# Antibody variants against the trigger factor PPIase domain

The target is the FKBP-type PPIase domain of trigger factor from Listeria monocytogenes serotype 4b: GDTVILDFEGFKDGVAFEGGQAENHSLELGSGQFIPGFEEKLVGLKAGDEADIELTFPEEYHAEDLAGQPVVFKVKLHEIKTKEVP

The starting binder is an antibody Fv: VH: EVQLVESGGGLVQPGRSLRLSCTASGFTFSRYGMSWVRQAPGKGLEWVAEIRSKYSSYHTEYAESVKGRFTISRDDSKSIVYLQMNSLRTEDTALYYCTRVQLLPIEGRFHLSYFFDVWGKGTTVTVSS VL: DIQMTQSPSSVSASVGDRVTITCRASQSDDIIVNWYQQKPGKAPKLLIYATDLLESGVPSRFSGSGSGTDFTLTISSLQPEDFASYFCQQTFSYPYTFGGGTKVEME

Here is the predicted structure of the unmutated complex.
Amino acid sequence: GDTVILDFEGFKDGVAFEGGQAENHSLELGSGQFIPGFEEKLVGLKAGDEADIELTFPEEYHAEDLAGQPVVFKVKLHEIKTKEVP
Amino acid sequence: EVQLVESGGGLVQPGRSLRLSCTASGFTFSRYGMSWVRQAPGKGLEWVAEIRSKYSSYHTEYAESVKGRFTISRDDSKSIVYLQMNSLRTEDTALYYCTRVQLLPIEGRFHLSYFFDVWGKGTTVTVSS
Amino acid sequence: DIQMTQSPSSVSASVGDRVTITCRASQSDDIIVNWYQQKPGKAPKLLIYATDLLESGVPSRFSGSGSGTDFTLTISSLQPEDFASYFCQQTFSYPYTFGGGTKVEME
Repeated sequence: GDTVILDFEGFKDGVAFEGGQAENHSLELGSGQFIPGFEEKLVGLKAGDEADIELTFPEEYHAEDLAGQPVVFKVKLHEIKTKEVP
Repeated sequence: EVQLVESGGGLVQPGRSLRLSCTASGFTFSRYGMSWVRQAPGKGLEWVAEIRSKYSSYHTEYAESVKGRFTISRDDSKSIVYLQMNSLRTEDTALYYCTRVQLLPIEGRFHLSYFFDVWGKGTTVTVSS
Repeated sequence: DIQMTQSPSSVSASVGDRVTITCRASQSDDIIVNWYQQKPGKAPKLLIYATDLLESGVPSRFSGSGSGTDFTLTISSLQPEDFASYFCQQTFSYPYTFGGGTKVEME
């Protein structure tokens, strides 16, 4: 499907963590690119909406301060681009 | 608009020092790791150094070829990353690129790698006698 | 250190050809690779991250695949703007390392 343009920022224990941010990122819904549950939490949102998405870093992550830790992604949806059929 | 602009390159003799700067704009600089990558004339890419964000206590890492001679640092208030290059050798001759380090919450691979999504145009360092 | 062995070092091809570039890692566990394109006189540009995901704005003729130690960048139908050098990269562990590059040239 549809493509969304969004910002997100990741937080561990309420503190932003390195590299967990994007501004105006383009994500195609249904692509399976992002962590399970991330795309599902975007369903039903409209342009301008915000959401919090809770996830857990896998245990084997090379950044020791993040491995196995629960995190929250704060998301702001800017735009929904619907595929047009000719 | 996201931009990285390097400066400070030049011609220097072996054993001398040079400091490179990379000015960032268009994004929240303090939240990103930054890296330097170099490319010798006609050669491939070589990662040089990384400095992580304040959220990772500005942790630094270096390629073995520069460890002990180069120091990466950053000034978040000015959105600048620096590369202090001491004891320069002829093999340090290269075009030096500044890069932004990015991570996305990718299914099955969230934790496996970073990638360099923004590059500057580079600044040239020539070390010769 | 993880070594990235990239092949071929160069390939001559014509517009419309399918081009395949390979990259082999010296270790196999859970490594993924990024791919960059570099045109003469320009900075590298990210094409593929996390082995098989296209960066925004990259044409769909580019694709990545691989697992274990063997990774591939494929250009399904070469276009005039695709004559460039290509580099694979791992960022699984320090030091981050690039393959030696592949120059794609007009035949």

Binder residues carry H: for the heavy chain or L: for the light chain, and target residues have no prefix. Numbering is sequential along each chain. The site includes acidic residues (Glu9 and Glu23 on strands, Glu18 in a loop), hydrophobic residues (Phe8, Phe34, Ile35, Phe57 and Phe73), and a loop bearing Tyr61 and His62.

All structures and changes in binding here come from computation, not measurement. Each trial mutates the template, the best design so far, and is compared with it.

Trial 1. Problem: What does H:S53K in CDR-H2 do? Solution: It is predicted to be harmful. H:Ser53 lies against Glu18 and hydrogen-bonds to it through the backbone. The variant cannot be placed reliably on the target, so poor room for the longer lysine is only a possible explanation.

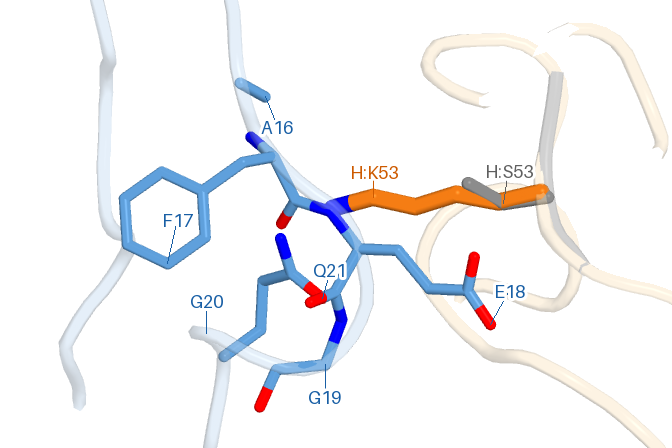
H:S53K, overlaid on the template's pose near Ala16 through Gln21, with the old side chain gray, the new one orange and target residues blue. These views use one predicted model apiece and draw its polar contacts as dashes; some don't hold up in repeat predictions, and the text doesn't count them.

Trial 2. Problem: How does H:Y32K + H:Y114N fare? Solution: Predicted affinity is about the same, and the template stays. In CDR-H1, tyrosine and lysine both graze Gln21 and Ala22, and lysine also brushes Glu23. Position 114 in CDR-H3 has no lasting contact either way. Both seem peripheral in this template, although H:Arg31 loses its packing against Gln21.

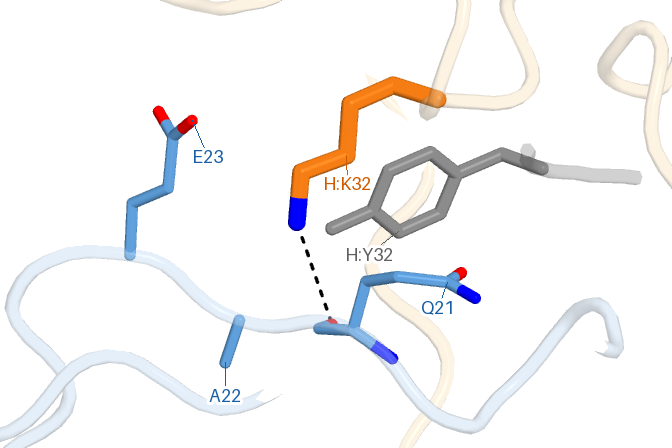
H:Y32K beside Gln21, Ala22 and Glu23.

Trial 3. Problem: What follows from H:H111R + H:D117N in CDR-H3? Solution: The pair comes out ahead in the prediction and becomes the template. H:His111 only skims Tyr61 and His62, whereas arginine rests against His62 and makes a backbone hydrogen bond to Tyr61. That closer fit plausibly helps, but H:D117N may contribute despite having no steady target contact.

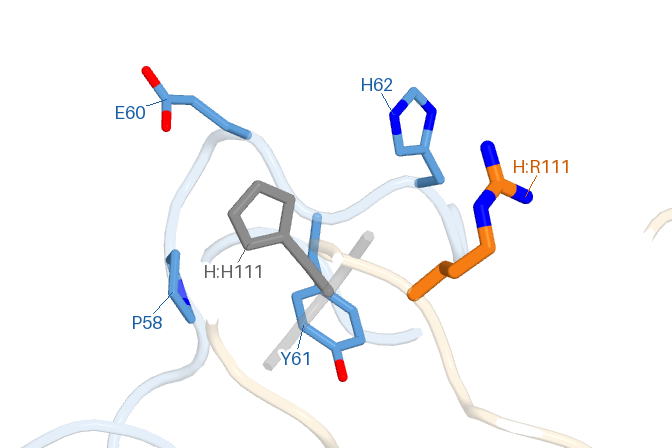
H:H111R with Pro58, Glu60, Tyr61 and His62.

Trial 4. Problem: How does H:G33L + H:Q102Y compare? Solution: Predicted affinity is lower. The new CDR-H1 leucine presses against Glu18, which glycine hardly reaches. In CDR-H3, tyrosine trades glutamine's hydrogen bond to the Gln21 backbone for contact with Ala22, while H:Leu112 loses Gly19 and Leu66. The added bulk may disturb the loop's fit.

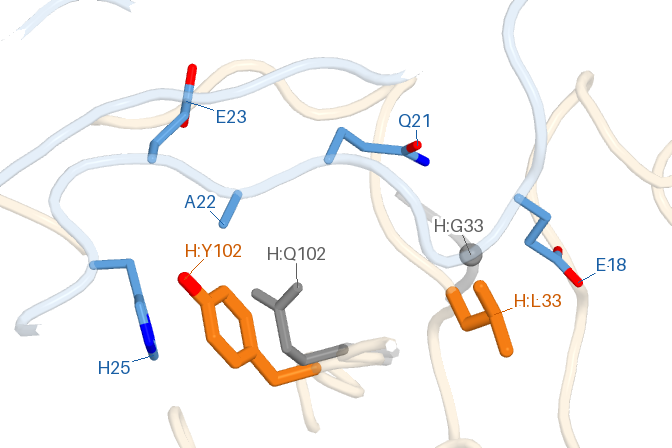
H:G33L + H:Q102Y near Glu18, Gln21, Ala22, Glu23 and His25.

Trial 5. Problem: What is the effect of H:F116M in CDR-H3? Solution: It is predicted to boost binding and is carried forward. Neither side chain steadily contacts the target, and H:Leu103 loses its packing against Glu18, so the contacts do not explain the gain.

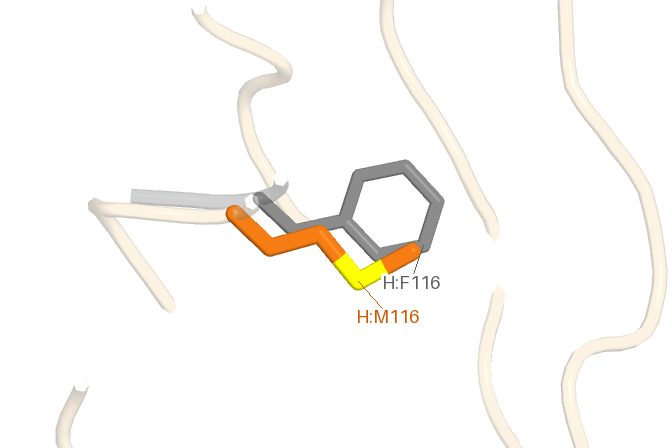
H:F116M, with no target residue near enough to be drawn.

Trial 6. Problem: Where does H:S53R + H:E107L land? Solution: It comes out behind in the prediction. Arginine exchanges serine's hydrogen bonds to Glu18 for a salt bridge with Glu9. H:Tyr55 loses its own bond to Glu9, and H:Pro105 loses its Phe34 contact and backbone bond with Ile35. Leucine at 107 in CDR-H3 keeps glutamate's contacts, which suggests, without proving, that position 53 is responsible.

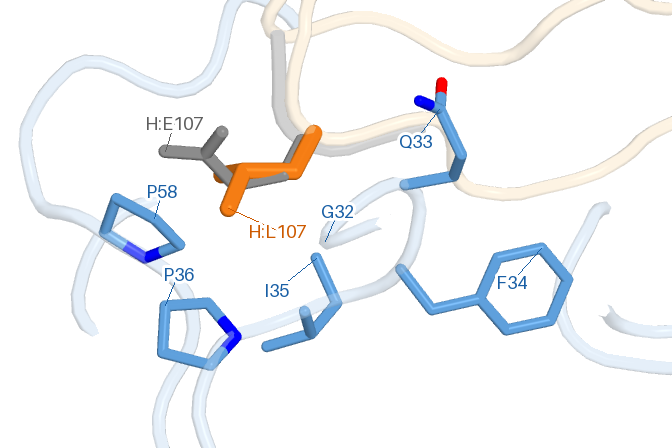
H:E107L near Gln33, Phe34, Ile35 and Pro36.

Trial 7. Problem: What happens with H:Y55R + L:L53T? Solution: Predicted affinity is far lower. H:Tyr55 in CDR-H2 hydrogen-bonds to Glu9 and lies across Ala16, Phe17, Glu18 and Gln21. Arginine forms a salt bridge with Glu9 but otherwise keeps only Ala16, so charge pairing seems a poor substitute for the ring. In CDR-L2, threonine also gives up most of leucine's contact with Gln33.

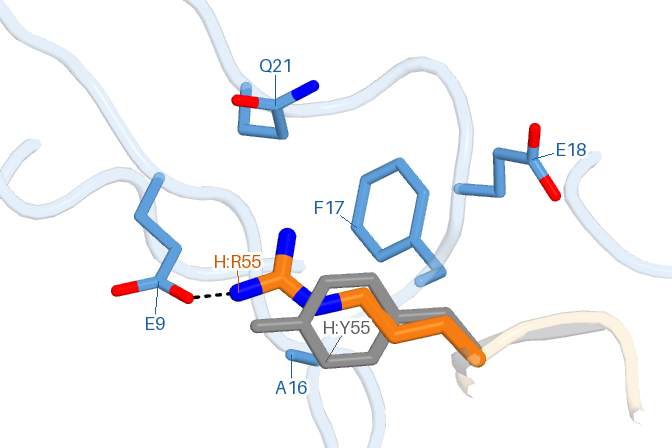
H:Y55R among Glu9, Ala16, Phe17, Glu18 and Gln21.

Trial 8. Problem: How does binding respond to H:R52K + H:R111I? Solution: The pair is predicted to be very harmful. H:Arg52 in CDR-H2 leans on Glu18 and forms a salt bridge with it, while lysine scarcely reaches it, perhaps because it is shorter. Isoleucine at 111 keeps the His62 contact but loses the backbone bond to Tyr61. The bonds from H:Tyr55 to Glu9 and H:Pro105 to Ile35 also disappear.

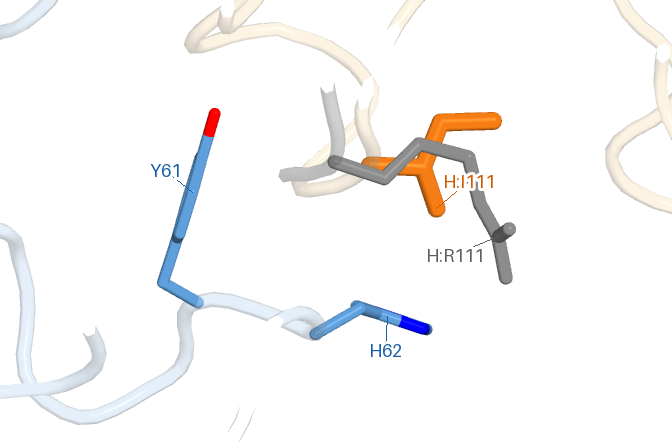
H:R111I beside Tyr61 and His62.

Trial 9. Problem: What does H:T28N + H:Y55H do? Solution: It comes out far behind in the prediction. H:Thr28 in CDR-H1 hydrogen-bonds to Glu23 through backbone and side chain, while asparagine has no steady contact. The salt bridge from H:Arg31 to Glu23 goes too. Histidine at 55 retains Ala16 and Phe17 and bonds to the Ala16 backbone, but this smaller ring loses Glu9, Glu18 and Gln21.

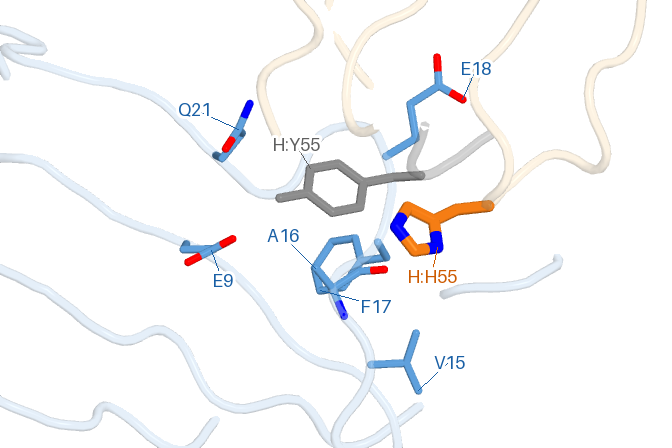
H:Y55H near Glu9, Ala16, Phe17, Glu18 and Gln21.

Trial 10. Problem: What is the outcome of H:Y55S + H:F110I? Solution: It is predicted to diminish binding sharply. Of tyrosine's partners, serine keeps only Phe17. In CDR-H3, isoleucine preserves the backbone bond with His62 and nestles against that residue, but loses phenylalanine's contacts with Pro58, Glu60 and Tyr61. Losing either aromatic surface could be costly.

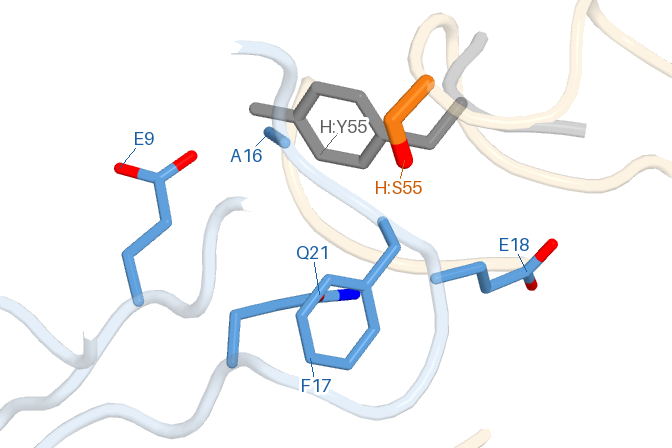
H:Y55S with Glu9, Ala16, Phe17, Glu18 and Gln21.

Trial 11. Problem: How does H:R31K + H:E107R fare? Solution: Predicted affinity is higher, and both mutations enter the template. Lysine in CDR-H1 keeps the Glu9 salt bridge but drops Glu23 and Gln21. Arginine at 107 retains the backbone bond with Gln33 and the Pro36 contact, releasing Phe34 and Ile35, while H:Pro105 settles against Ile35. With contacts mostly lost, the reason for the gain is unclear.

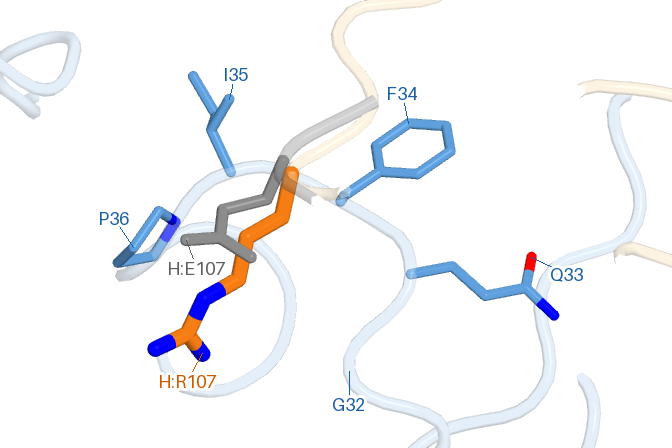
H:E107R alongside Gly32 through Pro36.

Trial 12. Problem: What follows from H:Y55S + H:P105L? Solution: The pair is predicted to be harmful. H:Pro105 in CDR-H3 sits among Phe8, Phe34, Ile35, Phe57 and Phe73, with a backbone bond to Ile35. Leucine still touches Ile35 but shifts to Phe17 and Gly19, bonding to the Gly19 backbone instead. Serine at 55 merely brushes Ala16, and H:Ser53 loses its bonds to Glu18, so both loops seem less well seated.

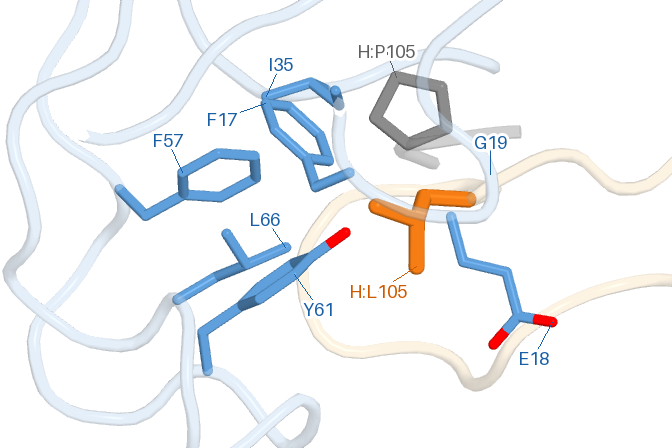
H:P105L near Phe17, Gly19, Ile35, Phe57 and Tyr61.

Trial 13. Problem: How does H:R107E + H:S113A in CDR-H3 compare? Solution: It is predicted to be helpful and becomes the template. The restored glutamate makes the same Gln33 backbone bond and Pro36 contact as arginine. Neither residue at 113 steadily touches the target, and H:Pro105 loses its packing against Ile35. These contacts leave the improvement unexplained.

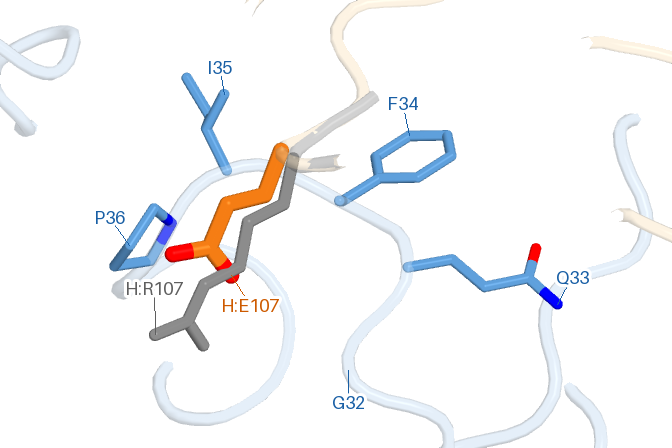
H:R107E alongside Gly32 through Pro36.

Trial 14. Problem: What happens with H:Y55N + H:P105F? Solution: Predicted affinity is much lower. Asparagine only skims Glu9 and Ala16. Phenylalanine keeps Phe57 but leaves Phe8, Phe34 and Phe73 for Phe17, Gly19, Tyr61, Ala63 and Leu66, and its backbone bond moves from Ile35 to Gly19. Like leucine, it may have the wrong shape for proline's niche.

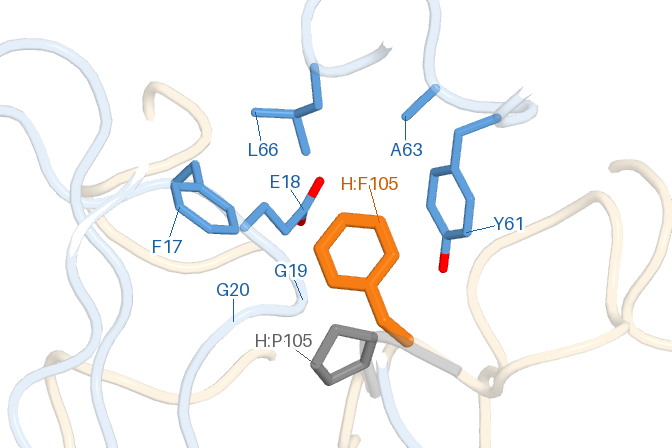
H:P105F near Phe17, Gly19, Tyr61, Ala63 and Leu66.

Trial 15. Problem: Where does H:P105D + H:R111L land? Solution: It falls far behind in the prediction. Aspartate leaves the phenylalanine cluster, where burying a charge would probably be costly, and instead touches Tyr61 and bonds to His62 and the Gly19 backbone. Leucine at 111 loses arginine's backbone bond to Tyr61 and most of its contact with His62.

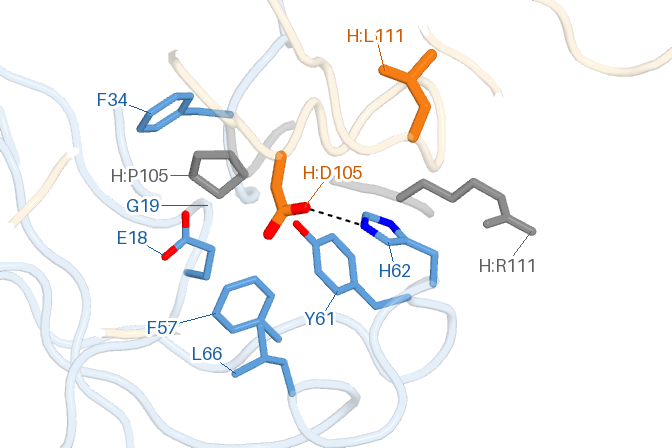
H:P105D + H:R111L with Gly19, Phe34, Phe57, Tyr61 and His62.

Trial 16. Problem: What is the effect of H:F110Y? Solution: It is predicted to be harmless but no improvement, so the template stays. Both rings lie against Pro58, Glu60 and Tyr61, and the backbone bond with His62 persists. The extra hydroxyl appears to add nothing.

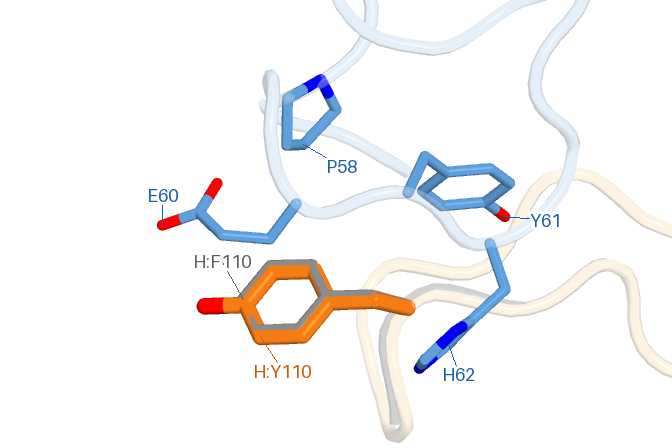
H:F110Y beside Pro58, Glu60, Tyr61 and His62.

Trial 17. Problem: How does binding respond to H:L103D + L:Y49R? Solution: The pair is predicted to diminish it greatly. H:Leu103 in CDR-H3 covers Gly19, which aspartate hardly touches, and a negative charge may be unwelcome near Glu18. In the light-chain framework, arginine hydrogen-bonds to Gln33, which tyrosine only grazes. Meanwhile, H:Tyr55 loses its bond to Glu9 and H:Pro105 loses Phe8.

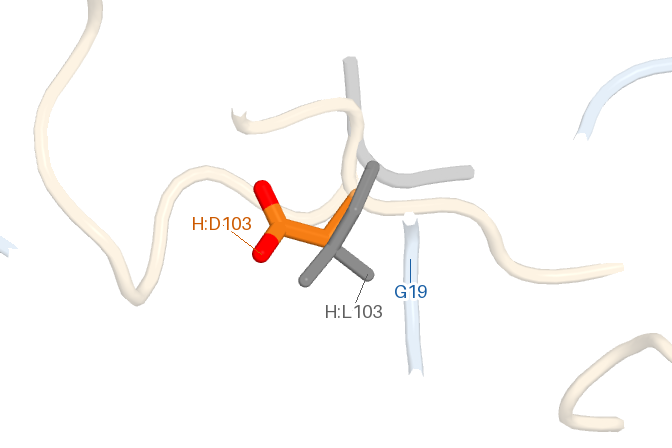
H:L103D beside Gly19.

The best design is the template from trial 13, which comes out far ahead of the start in the prediction and has a confidently modelled interface. It carries H:R31K + H:H111R + H:S113A + H:F116M + H:D117N: VH: EVQLVESGGGLVQPGRSLRLSCTASGFTFSKYGMSWVRQAPGKGLEWVAEIRSKYSSYHTEYAESVKGRFTISRDDSKSIVYLQMNSLRTEDTALYYCTRVQLLPIEGRFRLAYFMNVWGKGTTVTVSS VL: DIQMTQSPSSVSASVGDRVTITCRASQSDDIIVNWYQQKPGKAPKLLIYATDLLESGVPSRFSGSGSGTDFTLTISSLQPEDFASYFCQQTFSYPYTFGGGTKVEME

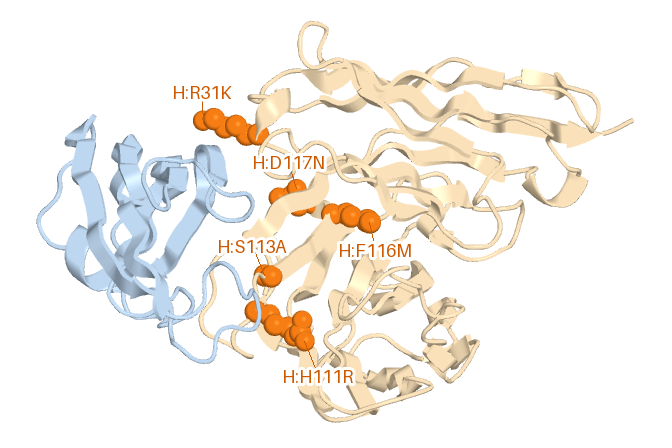
The whole final complex, with the target pale blue, the binder pale orange and the side chains that differ from the start as orange spheres.

The predictions favor an interface carried by the heavy chain, although paired mutations make most individual preferences inferences. In CDR-H3, they favor compact proline at 105 in the phenylalanine cluster and leucine at 103 over Gly19. Along the Tyr61 and His62 loop, they favor phenylalanine or tyrosine at 110 and arginine at 111. Position 107 bonds through its backbone and appears to accept either charge, while methionine at 116 is favored without any steady contact.

Facing the acidic residues, the predictions favor H:Tyr55 for its broad ring and its bond to Glu9, H:Arg52 and small, polar H:Ser53 at Glu18, H:Thr28 at Glu23, and a basic residue at H:31. They argue against long basic side chains at H:53, added bulk at H:33 and H:102 together, aspartate at H:103 or H:105, and replacing H:Tyr55 or H:Pro105, even when the substitute makes a new salt bridge or hydrogen bond.